# Reading a minibinder interface, one side chain at a time

A leucine sits on a surface loop of our target, a MobA-like NTP transferase domain-containing protein from Chloroflexota. Around it lie nonpolar prolines and valines, along with a set of acidic residues and arginines, so a binder meets greasy and charged surfaces side by side. Here a script edits a 75-residue minibinder against this site, building each candidate from the current lead. All structures and outcomes are model predictions, and none has been checked at the bench.

Target sequence: MEASPVKESIARVAGVILAAGASTRLDGLKQLMTFRRRPLVIHSVETALEGHLDPVVVVVGPEGEAVKNALMHHPVHIVENTEPGRGQSSSVHLGLESVQDQVEAVIFLLADMPLVKPDLLKALVEQHRRSLAPVIAPFAQGKRGNPVLFDRRTFHSLREVKGDQGGRAIFSHYPVVQLEWDDSVLFDVDSEEDLRKMREME

Starting binder: MKRLREKVRFGGYRFYDEESGKYKNRGVLRLLIKDEDTDKILDYLDEIYDIDADEDVDVDDVLEELREQYREKVQ

Folding the sequences together gives this model.
């Protein structure tokens, strides 16, 4: 019997930054939504790069020119969601399609969580390398946070998710391995008050 | 010829199963190359363990047994 190699993916884990909704939520607050003098999305992109995610993809909305311009010198791929629809799932689909044939797992990062650090991404990747678990999620204070790692075996389910839940919709269908972490995984920026809180945590 | 460890990856994890209210172990075998040797591994695992659902299998024990099984046959 002749050997039949399966598709070899180098043990790569992609980072997909979901920034289509961030354009909507951040447009009216762009100058008020900078953190350390840079747009929030840049922090997530740099965290993904420093965490050695490869490739790094940013899904931007139809009015995402400011995001594209901020990223022009970063080694990332831009995917435009021209119809961000009624939920994050359309951005998940587009980001996943751009990487799914190249990687063994994907981490979806949110553009509005700038406190997430590269060491979390490295820990998610290391846990995945040892376990091949279908879903690895950080937990703090008994709550599931972000970003979450999804093994390639979940990709077909992720392509079927609808609405606003994004990747969260598949948590009831797969085992979830927990990774205990600090509160950065629970903190997202939605308003000026959130920015104030974040600046005080420095 | 490639050694067995170059043809497969093993994984294993422990998770909380809400339906049963217990922690369970699950082993994973991921093929890098599919050939007659890896087909034998899959047949063996299917006879001994339900790869997707064995509730009481310690992942570390599974991996150790597989390493011993294939070390003896390959070396």
């Amino acid at each position: 019997m002749e050997a039949s190699p399966v598709k070899e993916s180098i043990a790569r884990v992609a980072g997909v930054i979901l920034a289509a909704g961030a354009s909507t939520r951040l447009d009216g607050l762009k100058q008020l939504m900078t953190f350390r003098r840079r747009p929030l999305v840049i922090h997530s992109v740099e965290t993904a790069l420093e965490g050695h995610l490869d490739p790094v993809v940013v899904v931007v909305g139809p009015e995402g020119e400011a995001v594209k311009n901020a990223l022009m010198h970063h080694p990332v791929h831009i995917v435009e969601n021209t119809e961000p629809g009624r939920g994050q799932s359309s951005s998940v689909h587009l980001g996943l399609e751009s990487v799914q044939d190249q990687v063994e797992a994907v981490i979806f990062l949110l553009a509005d969580m700038p406190l997430v650090k590269p060491d979390l991404l490295k820990a998610l990747v290391e846990q995945h390398r040892r376990s091949l678990a279908p879903v690895i999620a950080p937990f703090a204070q008994g709550k599931r946070g972000n970003p979450v790692l999804f093994d390639r075996r979940t990709f077909h389910s992720l392509r079927e998710v609808k609405g606003d839940q994004g990747g969260r919709a598949i948590f009831s269908h797969y085992p979830v391995v927990q990774l205990e972490w600090d509160d950065s995984v629970l903190f997202d920026v939605d308003s000026e008050e959130d920015l104030r809180k974040m600046r005080e945590m420095e | 010829m490639k050694r067995l460890r170059e043809k497969v990856r093993f994984g294993g994890y422990r998770f909380y199963d809400e339906e049963s209210g217990k922690y369970k172990n699950r082993g994973v075998l991921r093929l890098l190359i599919k050939d007659e040797d890896t087909d034998k591994i899959l047949d063996y695992l299917d006879e001994i363990y339900d790869i997707d659902a064995d509730e009481d299998v310690d992942v570390d024990d599974v991996l150790e047994e597989l390493r011993e099984q294939y070390r003896e046959k390959v070396q």

That leucine is target L132. At the start, binder R9 on strand 1 and V28 and R30 on strand 2 all rest against it. Both arginines form salt bridges with target E104, while binder Y13 lies across the nearby prolines.

## 1. What does V28E/I33V do?

The predicted effect of V28E/I33V is strongly negative. In the starting design, binder V28 rests against target L132 and R153, while I33, further along strand 2, only grazes the target's N-terminal segment. The candidate cannot be placed on the target with confidence. A carboxylate pressed against a leucine is a plausible cause, although the two edits are not separated. The start remains the current lead.

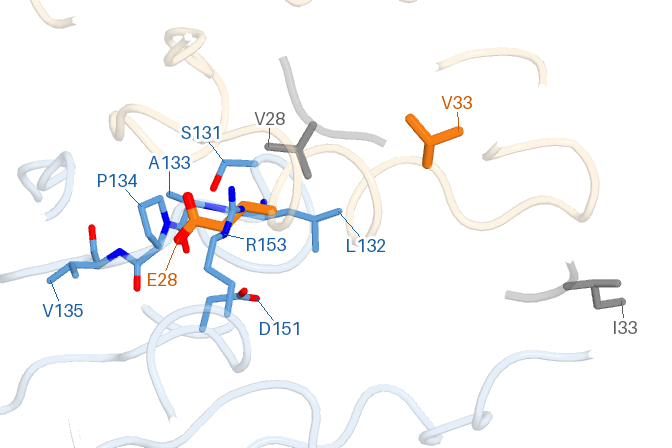
V28E/I33V laid onto the earlier pose, with old side chains in gray, new ones in orange, and target residues including L132 and R153 in blue. Each close-up shows one of several predicted models, with close polar atoms joined by dashes; the text goes by what most predictions agree on, which may be fewer bonds.

## 2. How does R26E/L31P fare?

R26E/L31P is computed to be highly unfavorable. Both positions are on binder strand 2, where R26 skims target P175 and L31 leans on target V6. No reliable binding arrangement emerges after the edits. Proline lacks the backbone NH that strands use for pairing, so it may disturb the sheet, but the charge reversal could also contribute.

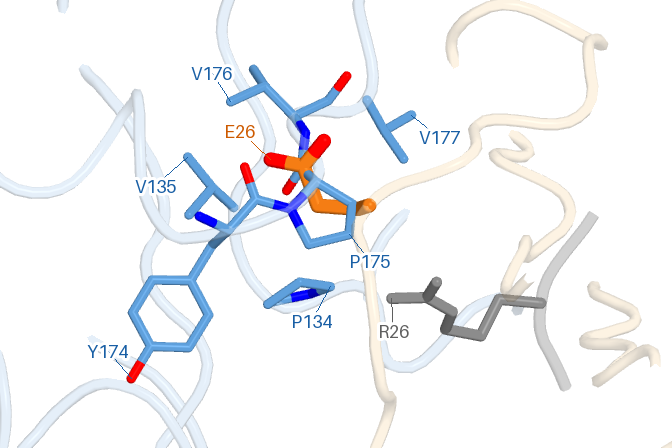
R26E laid onto the earlier pose, near target P134, Y174, P175 and V177.

## 3. What happens with G11L/Y13D?

Predicted affinity is far lower with G11L/Y13D. On binder strand 1, Y13 covers target S131, A133, P134, P175 and V177, whereas G11 makes only glancing contact with the L132 loop. The edited binder has no dependable pose. A short, charged aspartate seems a poor substitute for a ring on this largely nonpolar patch, and leucine may also crowd the space around position 11.

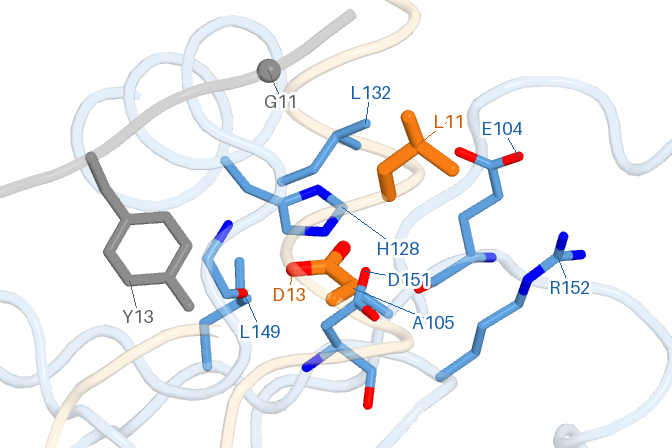
G11L/Y13D laid onto the earlier pose, with target E104, H128, L132 and A133 among the residues shown.

## 4. What comes of R9G/L32A?

R9G/L32A has a large negative predicted effect. Binder R9 pairs with target E104, hydrogen-bonds to the backbone of target R129 and lies against L132. Glycine has no side chain for any of these jobs, and the candidate's placement becomes uncertain. Binder L32 hardly meets the target in the starting pose, which makes R9G the likelier culprit without proving it.

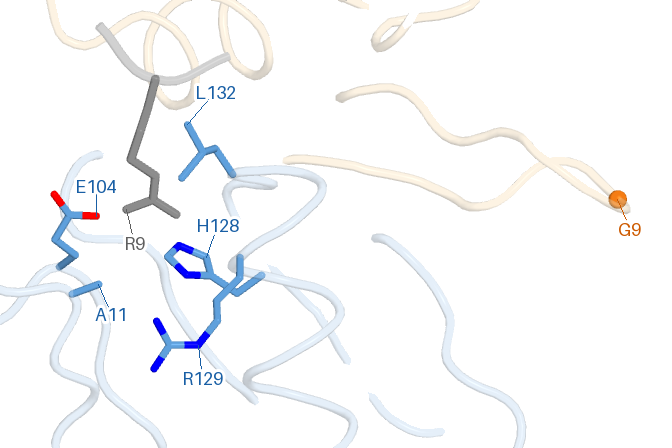
R9G laid onto the earlier pose, beside target E104, R129 and L132.

## 5. What does R30Y/L32W change?

With R30Y/L32W, predicted affinity is much lower. On strand 2, binder R30 forms salt bridges with target E104 and D151 and touches L132 and R152. Tyrosine would remove a close approach of like charges with target R153, but it cannot form those salt bridges, and tryptophan adds bulk at the lightly engaged position 32. No trustworthy pose results, so the blame cannot be divided.

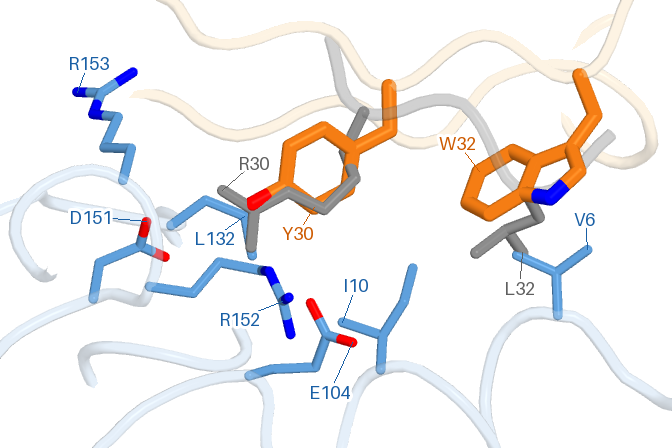
R30Y/L32W with target residues including E104, L132, D151 and R153.

## 6. How does F15Y/R26Q compare?

F15Y/R26Q is computed to be highly favorable, and this candidate becomes the current lead. Locally, little changes. Binder Y15 rests on target P175 just as phenylalanine does, and Q26 brushes target R153 as well as P175.

The whole binder, however, shifts. Its Y13 gains a hydrogen bond to target R153, its L32 settles against target E104, and its I41 makes a backbone hydrogen bond with target D101, while binder R30 leaves L132. Removing a positive charge near R153 may permit the new fit, though the added tyrosine hydroxyl could matter too.

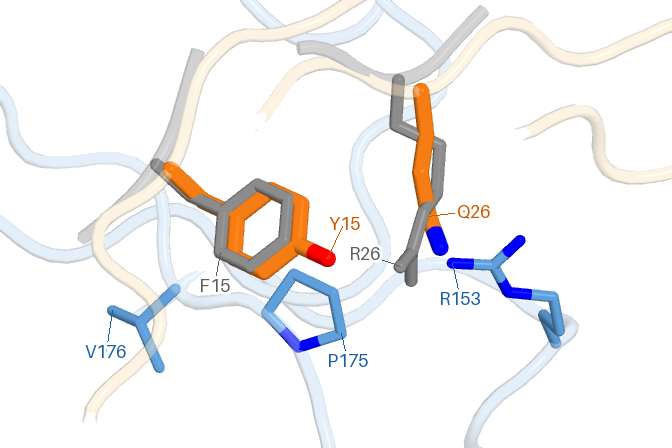
F15Y/R26Q beside target R153, P175 and V176.

## 7. What follows from E36A/I48V?

Predicted affinity for E36A/I48V is far lower than for the current lead. Binder I48, on strand 3, reaches target R153, but the shorter valine does not hold that contact. The pose moves: binder Y13 loses target S131 and L132, and binder L32 loses E104, although R30 returns to L132. The isoleucine may brace the interface. Loop position 36 has no lasting target contact in either form, yet an indirect effect remains possible.

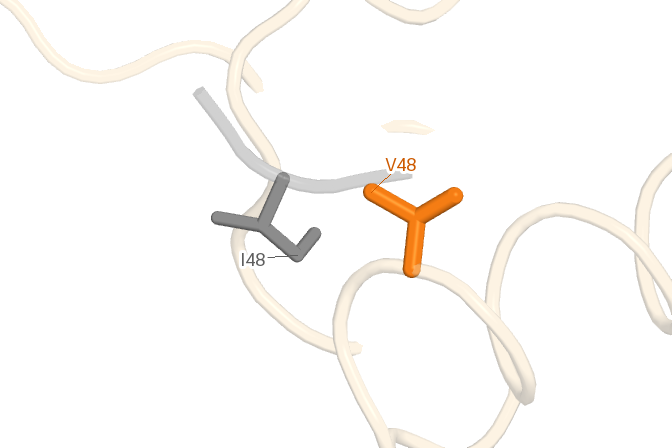
I48V with the old binder laid onto the new pose and no target residue close enough to draw.

## 8. What about F10L/E36A?

The predicted effect of F10L/E36A is sharply negative. Binder position 10, on strand 1, only skims target R130 and L132 with either side chain, and position 36 stays out of steady contact. Still, the pose shifts, separating binder Y13 from target L132, L32 from E104, and I41 from the D101 backbone, while binder R30 regains L132. Contacts at the edited sites do not explain this. E36A is shared with the previous candidate, which makes it a suspect, but it is not tested alone.

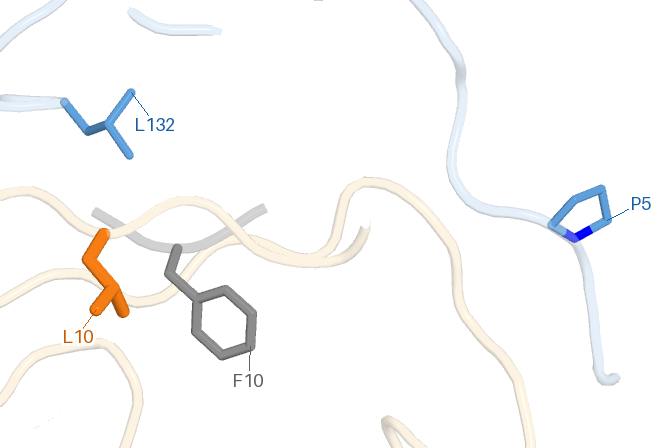
F10L near target P5 and L132.

## 9. What does E18D/Y44T do?

Predicted affinity is higher with E18D/Y44T, and both edits join the current lead. On strand 3, binder Y44 simply lies against target R152. Threonine keeps that contact and adds a hydrogen bond, and binder R30 again touches target L132. Threonine suits strands, and its hydroxyl appears well placed here. Loop position 18 has no steady target contact before or after, so the contacts point to Y44T without isolating it.

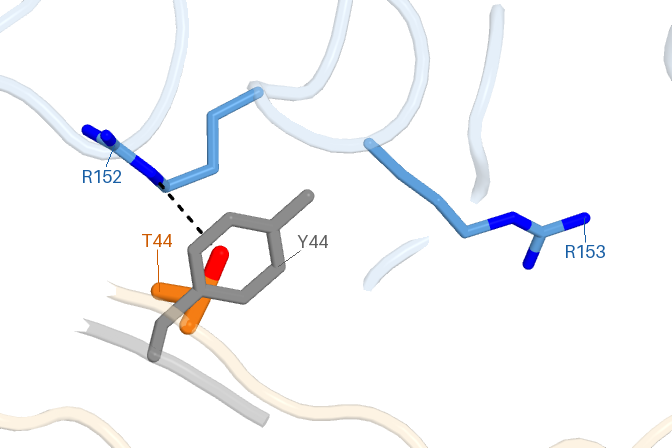
Y44T beside target R152 and R153.

## 10. How does Y13F/E47K fare?

Y13F/E47K leaves predicted affinity about the same, so the current lead stays. Binder F13 covers the same target patch as tyrosine, from S131 through P134 plus P175 and V177. The hydrogen bond to target R153 disappears, but binder Q26 picks one up, perhaps compensating. Position 47, on strand 3, does not engage the target with either charge.

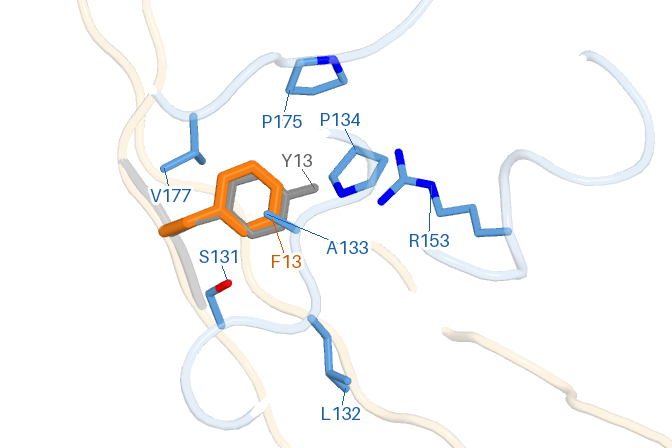
Y13F among target S131, L132, P134, R153, P175 and V177.

## 11. What happens with E6Y/D46E?

E6Y/D46E is computed to be unfavorable. Binder D46, on strand 3, sits near the like-charged target D151, and the longer glutamate instead rests against target R153. That looks like relief, but binder R30 loses its salt bridge to target E104, which may outweigh any benefit. Position 6, on strand 1, makes no lasting target contact in either version.

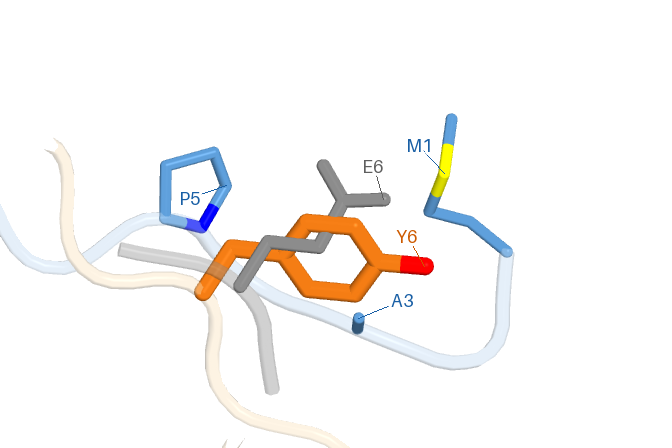
E6Y with target M1, A3 and P5.

## 12. What comes of E6D/I41V?

The predicted effect of E6D/I41V is negative. From a binder loop, I41 nestles against target D101, V103 and R152. Valine keeps the backbone hydrogen bond to D101 and still touches D101 and R152, but no longer reaches V103. Losing that nonpolar contact is a reasonable explanation, though E6D, away from the interface, may play a part.

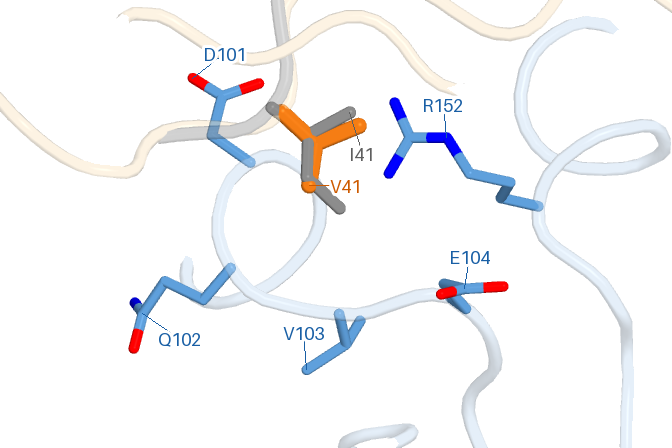
I41V beside target D101, V103 and R152.

## 13. What does R5L/T44D change?

Predicted affinity is lower for R5L/T44D. Binder D44 trades threonine's hydrogen bond to target R152 for a salt bridge, and binder R30 slips off target L132. Position 5, on strand 1, has no stable target contact either way. A new salt bridge need not be a net gain: aspartate is costly to strip of water and fits strands less well than threonine, either of which might apply here. R5L could also act indirectly.

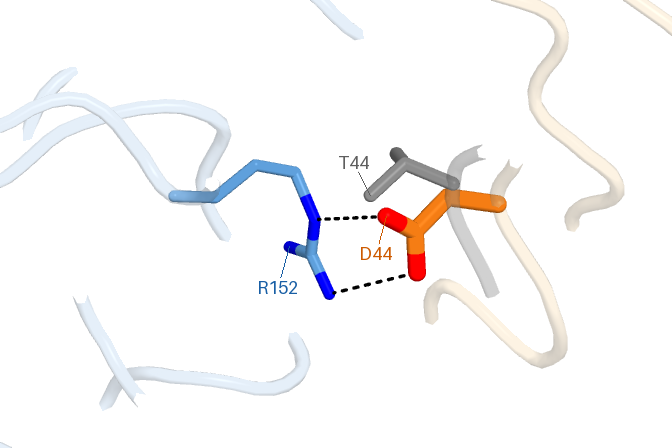
T44D next to target R152.

## 14. How does Y13F/E55P compare?

Y13F/E55P is computed to be roughly neutral and is not carried forward. Once more, binder F13 preserves the ring's packing while Q26 takes over hydrogen bonding to target R153. Binder R30 loses touch with target L132, and loop position 55 remains off the interface. Together, the Y13F candidates suggest that the ring matters more than its hydroxyl.

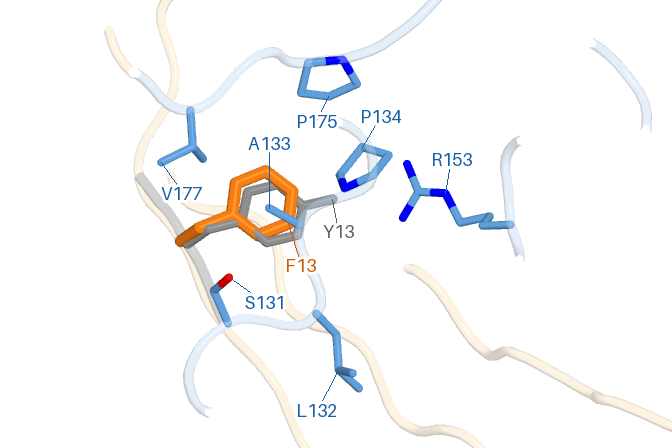
Y13F with target residues including L132, A133, P134, R153 and P175.

## 15. What follows from K7R/I41A?

K7R/I41A has a strongly negative predicted effect. On strand 1, binder R7 makes firmer contact with target E8 than lysine does. But A41 gives up the isoleucine's hold on target D101, V103 and R152, backbone hydrogen bond included. Neighboring binder L42 steps in against V103 and R152, with a backbone hydrogen bond to the latter, apparently without making up the loss. Alongside I41V, this suggests that position 41 needs nonpolar bulk.

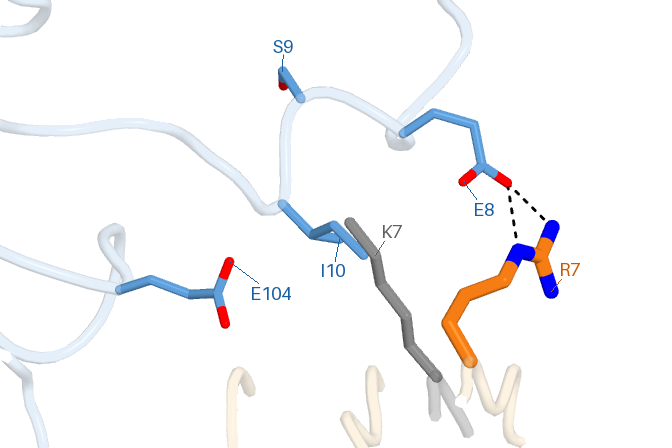
K7R near target E8, S9, I10 and E104.

## 16. What about L32I/T44F?

Predicted affinity is much lower with L32I/T44F. Binder position 32 moves from target E104 to target I10, and F44 loses threonine's contact with target R152. As the pose shifts, binder I41 also loses V103, R152 and its backbone bond to D101. Ring size alone is an unlikely explanation, since tyrosine at 44 does reach R152 in an earlier lead. The missing hydroxyl, the altered branching at 32, or both may be responsible.

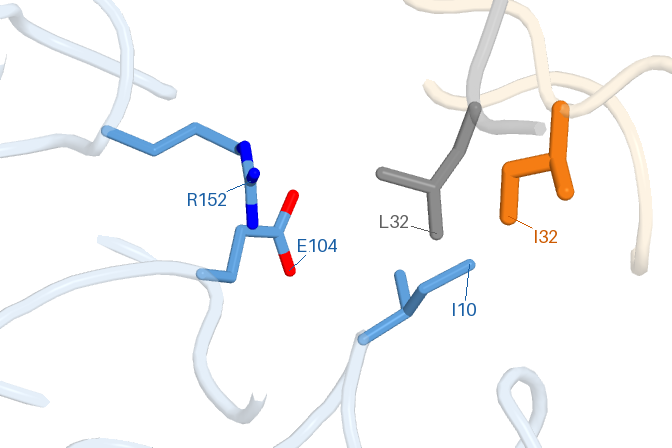
L32I with target I10, E104 and R152.

## 17. What does E6F/R9N do?

E6F/R9N is computed to be unfavorable. Binder N9 only grazes target E104 and L132, losing arginine's salt bridge and its hydrogen bond to the target R129 backbone. Binder R30 also loses its bridge to E104, while position 6 again has no steady contact. As with R9G, the result suggests that this position benefits from arginine's reach and charge.

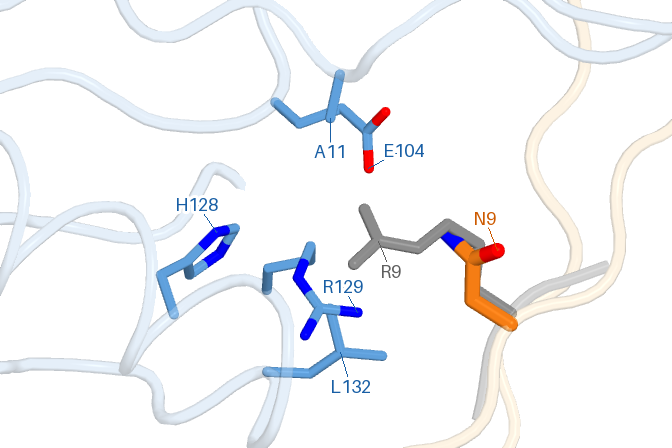
R9N beside target E104, R129 and L132.

## What does this target want from a binder?

The best design overall is candidate 9, which carries F15Y/E18D/R26Q/Y44T. Its predicted affinity is far higher than that of the start, and its interface is modelled with confidence.

Final binder: MKRLREKVRFGGYRYYDDESGKYKNQGVLRLLIKDEDTDKILDTLDEIYDIDADEDVDVDDVLEELREQYREKVQ

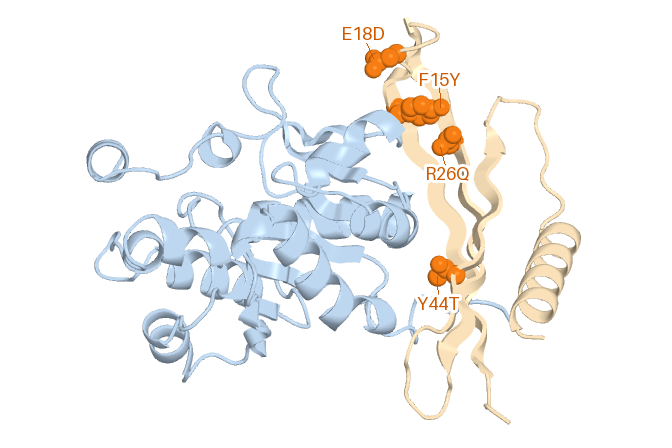
The final complex, with the target in pale blue, the binder in pale orange, and side chains that differ from the start as orange spheres.

Because the edits come in pairs, preferences at single positions are inferences. Around target L132, the predictions favor long, positive side chains at binder positions 9 and 30, where arginines lie against the leucine and pair with target E104, with R30 also reaching D151. They favor a nonpolar residue such as valine at 28 and an aromatic ring, tyrosine or phenylalanine, at 13 to cover target P134, P175 and V177. Beside that ring, binder G12 bonds backbone to backbone with target S131.

Toward target R152 and R153, the predictions favor full-sized isoleucines at binder positions 41 and 48 and a small hydrogen-bonding threonine at 44. The largest computed gain comes from Y15 on target P175 combined with a neutral Q26 near R153.

The predictions disfavor acids at binder positions 13 and 28, proline within strand 2, replacing R9 or R30, and trimming I41 or I48. They also argue against trading an established contact for a new one merely because the new one looks attractive on its own.